# Side-chain changes in a nanobody against a Rieske 2Fe-2S domain protein

Target, a Rieske 2Fe-2S domain-containing protein from the Terrabacteria group: MTRRIKIGKLDDFPRGKLMQVKVADVTMIVSRIGDHVCAARDRCPHMGLAFTEGPGACHFADGVIQCPWHNSRFELCSGKNLDWVTGFMGQPTPKWSQQLLQLGRQPAPLTTYTIIQEDGLVYVEI

Starting nanobody (VHH): EVQLVESGGGLVQPGGSLRLSCAASGVSNDIRLMGWFRQAPGKGREFVATHRIGTDGIRTNYADSVKGRFTISRDNAGNSVYLQMNSLRAEDTAVYYCLFEMSSPDDGSVVLKYWGQGTQVTVSS

The two are predicted to dock like this:
Amino acid sequence: MTRRIKIGKLDDFPRGKLMQVKVADVTMIVSRIGDHVCAARDRCPHMGLAFTEGPGACHFADGVIQCPWHNSRFELCSGKNLDWVTGFMGQPTPKWSQQLLQLGRQPAPLTTYTIIQEDGLVYVEI
Amino acid sequence: EVQLVESGGGLVQPGGSLRLSCAASGVSNDIRLMGWFRQAPGKGREFVATHRIGTDGIRTNYADSVKGRFTISRDNAGNSVYLQMNSLRAEDTAVYYCLFEMSSPDDGSVVLKYWGQGTQVTVSS
Repeated sequence: MTRRIKIGKLDDFPRGKLMQVKVADVTMIVSRIGDHVCAARDRCPHMGLAFTEGPGACHFADGVIQCPWHNSRFELCSGKNLDWVTGFMGQPTPKWSQQLLQLGRQPAPLTTYTIIQEDGLVYVEI
Repeated sequence: EVQLVESGGGLVQPGGSLRLSCAASGVSNDIRLMGWFRQAPGKGREFVATHRIGTDGIRTNYADSVKGRFTISRDNAGNSVYLQMNSLRAEDTAVYYCLFEMSSPDDGSVVLKYWGQGTQVTVSS
């Protein structure tokens, strides 16, 4: 059963900025892309580590988030995985080392949440 | 749109002082927490000082490592937070980030967290 929870007004979400939004006991990463808001769980699918608790700033540009742990890249709005385990702590590594960093985990998308925008207000379904 | 602008960082000798500032603009929600965190190279982000704003007033907390040396304060309008850092030590070298937590007006369980981009503080002889 899903619940629709108001998380704010559209202008609460700066364009092109990745921000953390806590909704009850769920921590989300959220961004406004144009006038559309997208949300995903603050959890990298590789090792389950939070994007926002990484060893450096989580790189985010053009709707693409790069995991600060092992550099996997994802489209925020769709959750689609673009690159999988290409480095460590923001630095690229040789391809041979990438097999070690994968730790047997296969590519997986972000867990995304449905956003509903009505009358300038933003809701998330959880 | 909400923006946080930090300033006041720099290079200072041990025993010196710096005052950090963080100004929030575009604020339309209730500010529940203002604070400072820091991150040294190769370490996780560390709590430094917070003002938590509740119905019974403001609660101020400091990390043990900065008590007596650092003072957090805010302006009367409530949209700026400051960190006065005295008696600085080499171990205080880090990027300092301001944090504002704001609550959604319709649901207190919804918290929007806004971080600044960080300002470098370097304590070196």

The site comprises target strand residues I5–K9 and M19–V23, the short helix at D11 and D12, and nearby loops. The binder's CDR3 runs along the M19–V23 strand, while CDR1 meets target K9 and D12. In the framework, binder E1 rests on target P14, and binder Q39 hydrogen-bonds to the backbone of target P55. Numbering is sequential along each chain and follows no antibody scheme. All structures and effects on binding described here are computed, not measured.

## Trial 1: D107→L / Y114→R

In CDR3, binder D107 only grazes target I5, while Y114 lies against target M19 and hydrogen-bonds to the backbone of target D12. The pair of changes is predicted to destabilize the complex strongly, and no reliable pose emerges. Arginine may be a poor substitute for an aromatic ring beside methionine, although D107→L could also contribute.

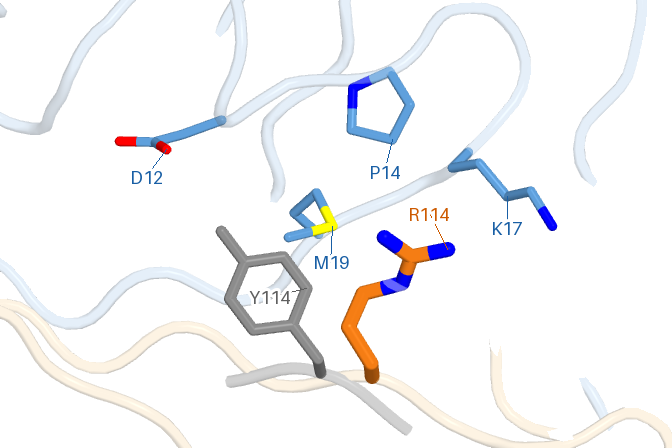
Y114→R near target D12, P14 and M19, with the old side chain gray, the new one orange and target residues blue. Here and below, any dashes link polar atoms that lie close in one sampled model; the text counts only contacts that most of the models share.

## Trial 2: D106→H / S109→Y / L112→I

In CDR3, D106 forms a salt bridge with target K6, S109 makes a backbone hydrogen bond with target A24, and L112 packs against target F13 and M19. A large destabilization is predicted, with the binder's placement uncertain. Histidine lacks the negative charge that pairs with lysine, and isoleucine branches closer to the backbone than leucine, so either could be responsible.

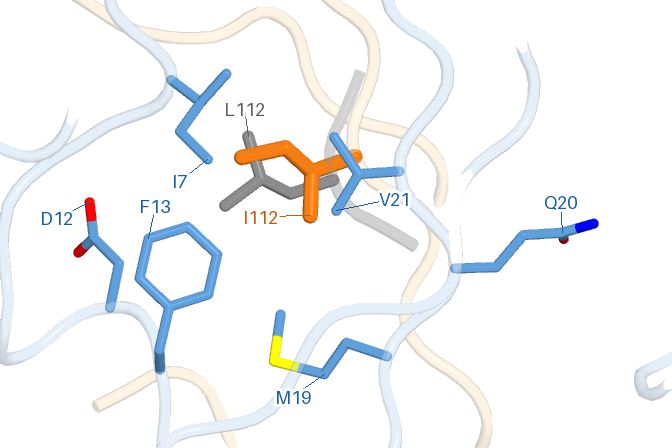
L112→I among target I7, D12, F13, M19, Q20 and V21.

## Trial 3: S104→R / K113→D

Binder S104, in CDR3, has no lasting target contact, whereas K113 pairs its backbone with target Q20 and packs against it. Together the changes are predicted to destabilize the complex severely and leave no dependable pose. Aspartate is probably too short to reproduce the packing of lysine's long chain, and the added arginine may be unwelcome at a lysine-rich site.

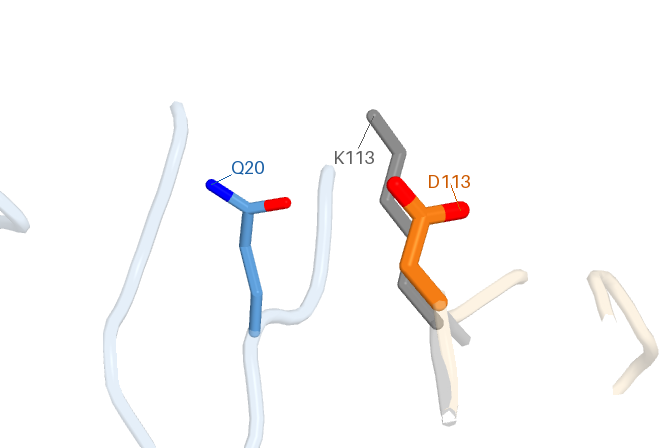
K113→D beside target Q20, with the variant laid onto the earlier design's pose.

## Trial 4: S109→D / V111→P / Y114→L

Binder S109 and V111 make backbone hydrogen bonds with target A24 and K22, respectively, and Y114 contacts target D12 and M19. The complex is predicted to be far less stable, without a well-defined arrangement. Proline has no amide hydrogen and fits strands poorly, so it may disrupt the pairing. Leucine also lacks tyrosine's hydroxyl.

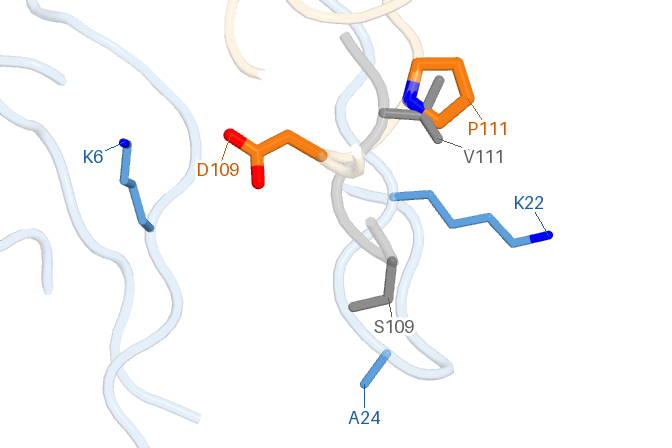
V111→P and S109→D near target K6, K22 and A24.

## Trial 5: S28→R / D107→A / V110→L

In CDR1, S28 hydrogen-bonds to target K9 and D12. In CDR3, D107 brushes target I5 and V110 packs against target I7. This combination is predicted to destabilize the complex greatly, and the pose is unresolved. Arginine could repel target K9, and leucine may fit less well than the compact, strand-favoring valine.

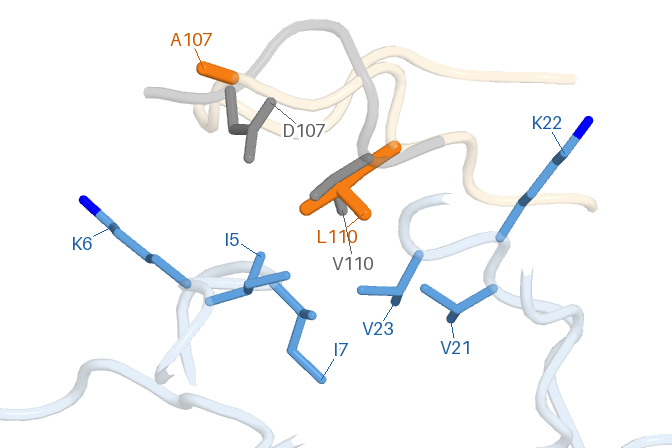
V110→L and D107→A near target I5–I7 and V21–V23.

## Trial 6: L112→K / K113→V / Y114→W

These consecutive CDR3 residues meet target F13 and M19 (L112), Q20 (K113), and D12 and M19 (Y114). Replacing them is predicted to cause a large loss of stability, with no trustworthy pose. A plausible cause is the charge that lysine brings to a hydrophobic contact, though both neighbors change as well.

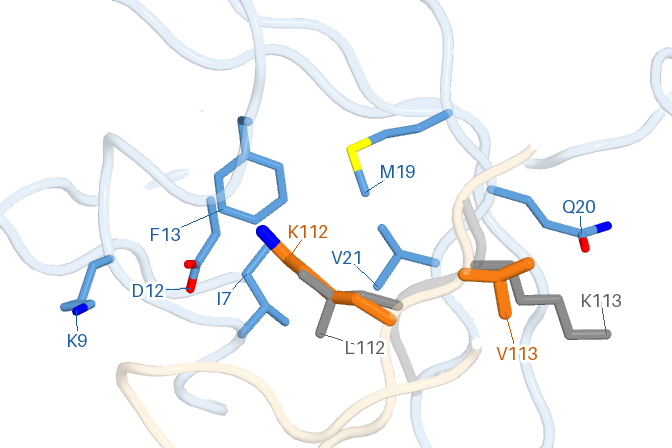
L112→K and K113→V near target F13, M19 and Q20, with the variant overlaid on the earlier design's pose.

## Trial 7: S28→T / T55→S

Binder S28 hydrogen-bonds to target K9 and D12, and binder T55, in CDR2, makes no steady contact. The changes are predicted to leave stability essentially unchanged, so the starting design remains the best design so far. T28 keeps the bond to K9 but not to D12, and S55 still has no steady contact. Binder Q39 gains a hydrogen bond to the backbone of target G54, and binder W115 gains one to target Q20. Threonine is probably tolerated because it preserves a small hydroxyl side chain.

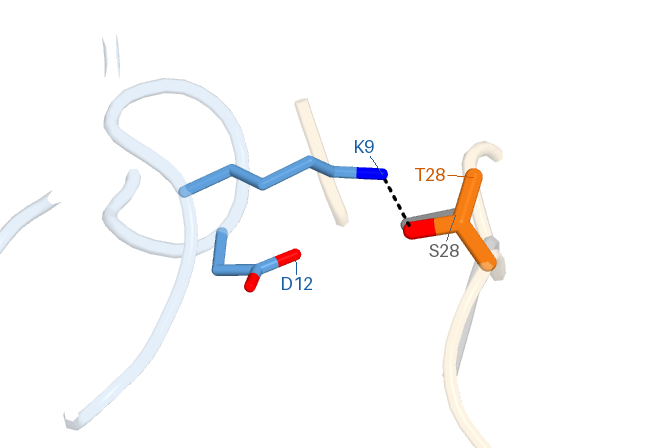
S28→T beside target K9 and D12.

## Trial 8: S28→N / V110→Y / K113→N

Binder S28 bonds to target K9 and D12, V110 rests on target I7, and K113 lies along target Q20. Strong destabilization of the complex is predicted, and the binder is not placed with confidence. Tyrosine may be too bulky for valine's space, while asparagine at 113 offers less packing surface than lysine.

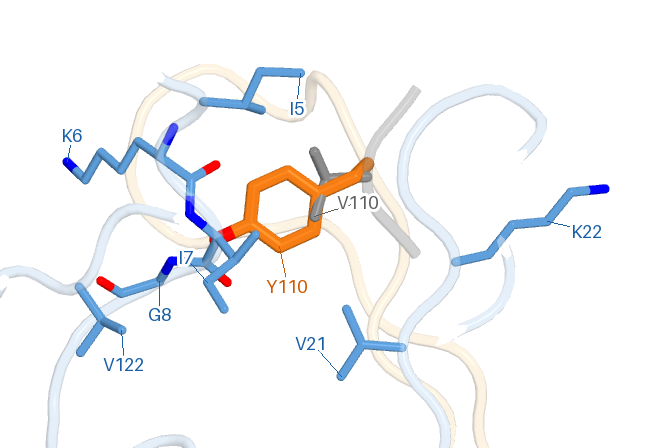
V110→Y near target I5–G8, V21 and K22, with the variant superposed on the earlier design's pose.

## Trial 9: D107→Y / L112→M

Binder D107 has only a marginal contact with target I5, while L112 sits against target F13 and M19. The variant is predicted to destabilize the complex sharply and has no settled pose. Methionine is still hydrophobic, so leucine's shape may matter, but the large ring at 107 could equally be the cause.

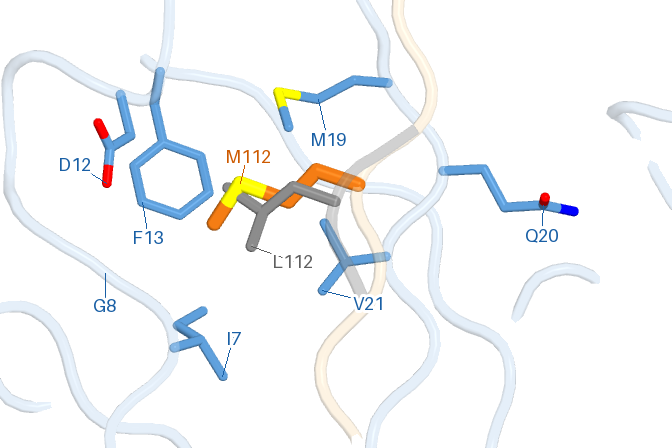
L112→M among target I7, F13, M19 and V21.

## Trial 10: D106→A / V110→L / L112→M

Binder D106 pairs with the charge of target K6, V110 packs on target I7, and L112 contacts target F13 and M19. Predicted stability falls steeply, and no credible pose is found. Alanine cannot form the salt bridge, and reshaping both hydrophobic side chains may compound that loss.

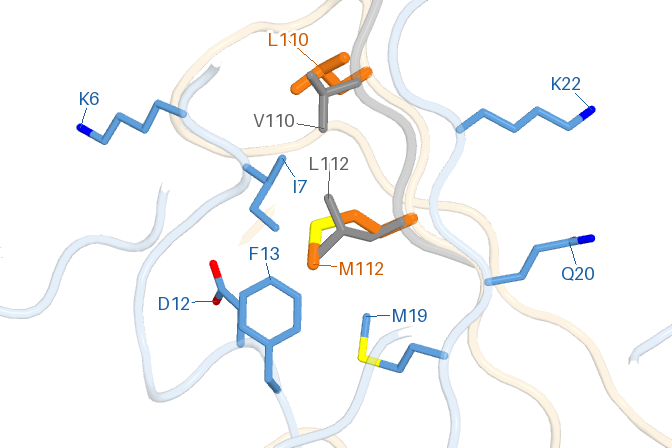
L112→M and V110→L near target I7, F13, M19 and K22.

## Trial 11: S28→F / Y114→M

Both original residues hydrogen-bond to target D12, with S28 also reaching target K9 and Y114 covering target M19. The changes are predicted to destabilize the complex heavily, leaving its geometry in doubt. Both remove a hydroxyl, which suggests that the region around D12 prefers polar partners.

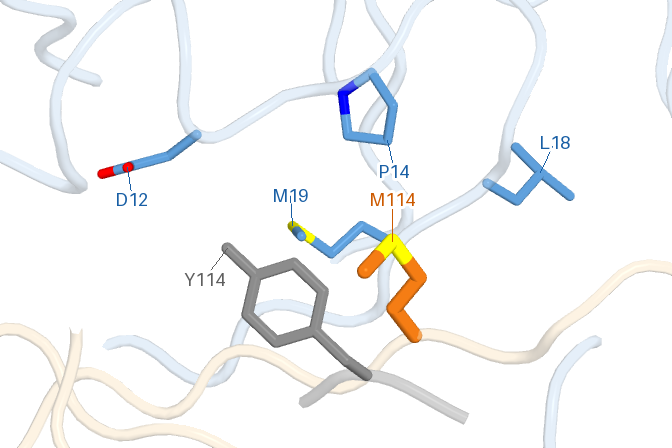
Y114→M near target D12, P14, L18 and M19.

## Trial 12: S109→L / V111→Q

Binder S109 and V111 hydrogen-bond through their backbones to target A24 and K22. The pair is predicted to destabilize the complex, though less drastically than in the preceding trial, and the pose is uncertain. Both new residues could make the same backbone bonds, so the contacts do not explain the result. Valine's preference for strands may play a part.

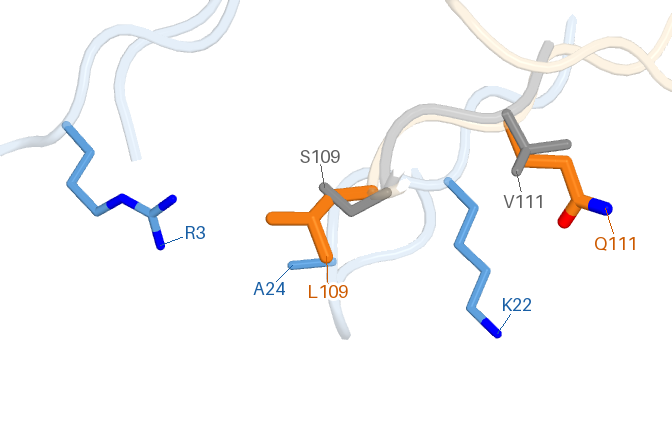
S109→L and V111→Q near target R3, K22 and A24.

## Trial 13: S28→T / S103→V / S104→L

Binder S28 hydrogen-bonds to target K9 and D12, while S103 and S104 in CDR3 have no persistent contacts. These changes are predicted to stabilize the complex greatly, and all are carried forward in the new best design so far.

L104 now packs against target K6 and I7, T28 bonds to K9, and V103 makes no steady contact. Binder E1 gains a salt bridge and a hydrogen bond with target R15, while S109 loses its bond to target A24. Leucine plausibly helps by covering I7 and the nonpolar stem of K6, especially as S28→T was part of a neutral variant in trial 7. Its effect cannot, however, be separated from those of the other changes.

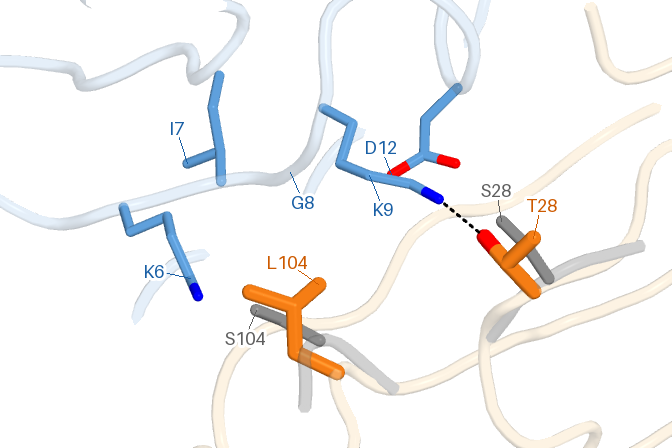
S28→T and S104→L beside target K6–K9 and D12.

## Trial 14: G54→S / G108→P

Neither binder G54 in CDR2 nor G108 in CDR3 touches the target consistently. Replacing both is predicted to stabilize the complex further, and this variant becomes the best design so far. The new residues also lack steady contacts, but binder V110 gains packing with target V23 and L112 loses it with target F13. These shifts do not clearly explain the gain. Removing flexible glycines may help hold the loops in their bound shape.

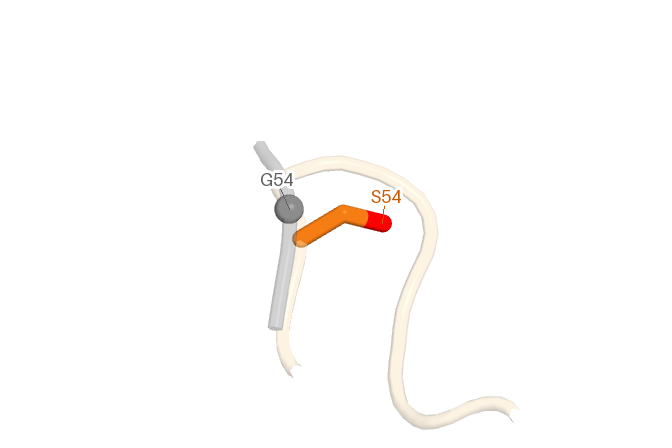
G54→S, with no target residue close enough to be drawn.

## Trial 15: T28→D / L104→E / V111→Y

Binder T28 bonds to and packs against target K9, L104 covers target K6, I7 and G8, and V111 pairs with the backbone of target K22. A large destabilization relative to the best design so far is predicted, with no reliable pose. Despite the nearby lysines, glutamate may suit the nonpolar contact at 104 poorly, and aspartate at 28 could repel target D12.

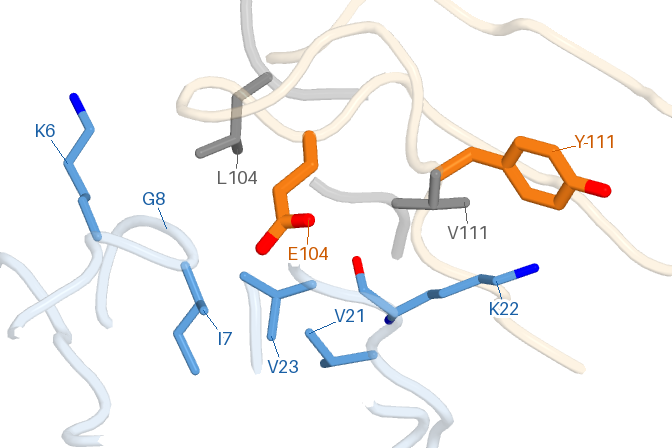
L104→E and V111→Y near target K6–G8 and V21–V23, with the variant laid onto the earlier design's pose.

## Trial 16: S109→R / L112→I / Y114→W

Binder S109 now only skims target K22 and V23. L112 packs against target D12, M19 and V21, and Y114 contacts M19 and the D12 backbone. The changes are predicted to destabilize the complex and are not kept. R109 remains peripheral, I112 retains M19 and V21 but loses D12, and W114 retains M19 without the hydrogen bond. The lost contacts with D12 are a likely explanation.

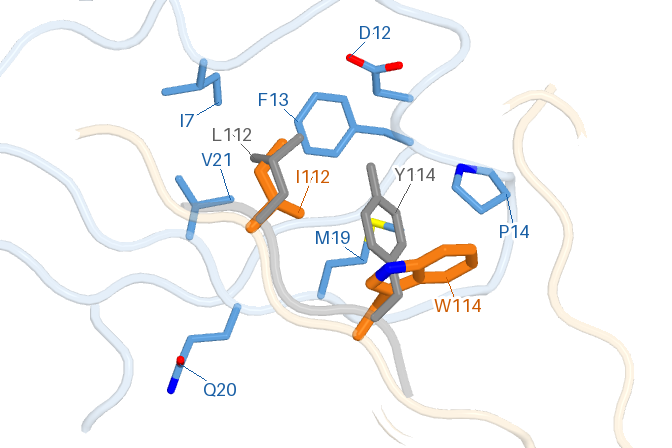
L112→I and Y114→W near target D12, F13, M19 and V21.

## The final design and what the target favors

The overall best design comes from trial 14 and carries S28→T / G54→S / S103→V / S104→L / G108→P. It is predicted to form a far more stable complex than the starting nanobody, with a confidently modelled interface.

Final sequence: EVQLVESGGGLVQPGGSLRLSCAASGVTNDIRLMGWFRQAPGKGREFVATHRISTDGIRTNYADSVKGRFTISRDNAGNSVYLQMNSLRAEDTAVYYCLFEMVLPDDPSVVLKYWGQGTQVTVSS

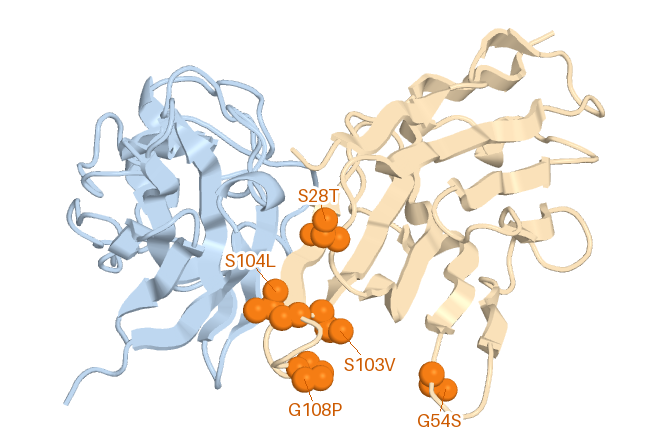
The final complex, with the target pale blue, the binder pale orange and side chains that differ from the start shown as orange spheres.

The predictions favor a CDR3 strand whose V111 and K113 pair with the backbone of target K22 and Q20. Aliphatic side chains support it, with binder L104 on target K6–G8, V110 on I7 and V23, and L112 on D12, M19 and V21. Tyrosine suits position 114, offering a ring for target M19 and a hydrogen bond to the D12 backbone. Less flexible residues at 54 and 108 are favored as a pair.

Around this core, the predictions favor a small hydroxyl residue at 28 for target K9, N29 for target D12, and acidic residues at 106 for target K6 and at 1 for target R15 and R32. Binder V2 and Q39 add hydrogen bonds to the backbone of target D11 and P55.

The predictions argue against charge at 104 or 112, bulk at 28 or 110, proline in the paired strand, and removal of D106 or Y114. Every variant altering positions 110–114 is predicted to be less stable, even with conservative replacements. Because changes were always made in combination, these preferences are inferences about individual positions.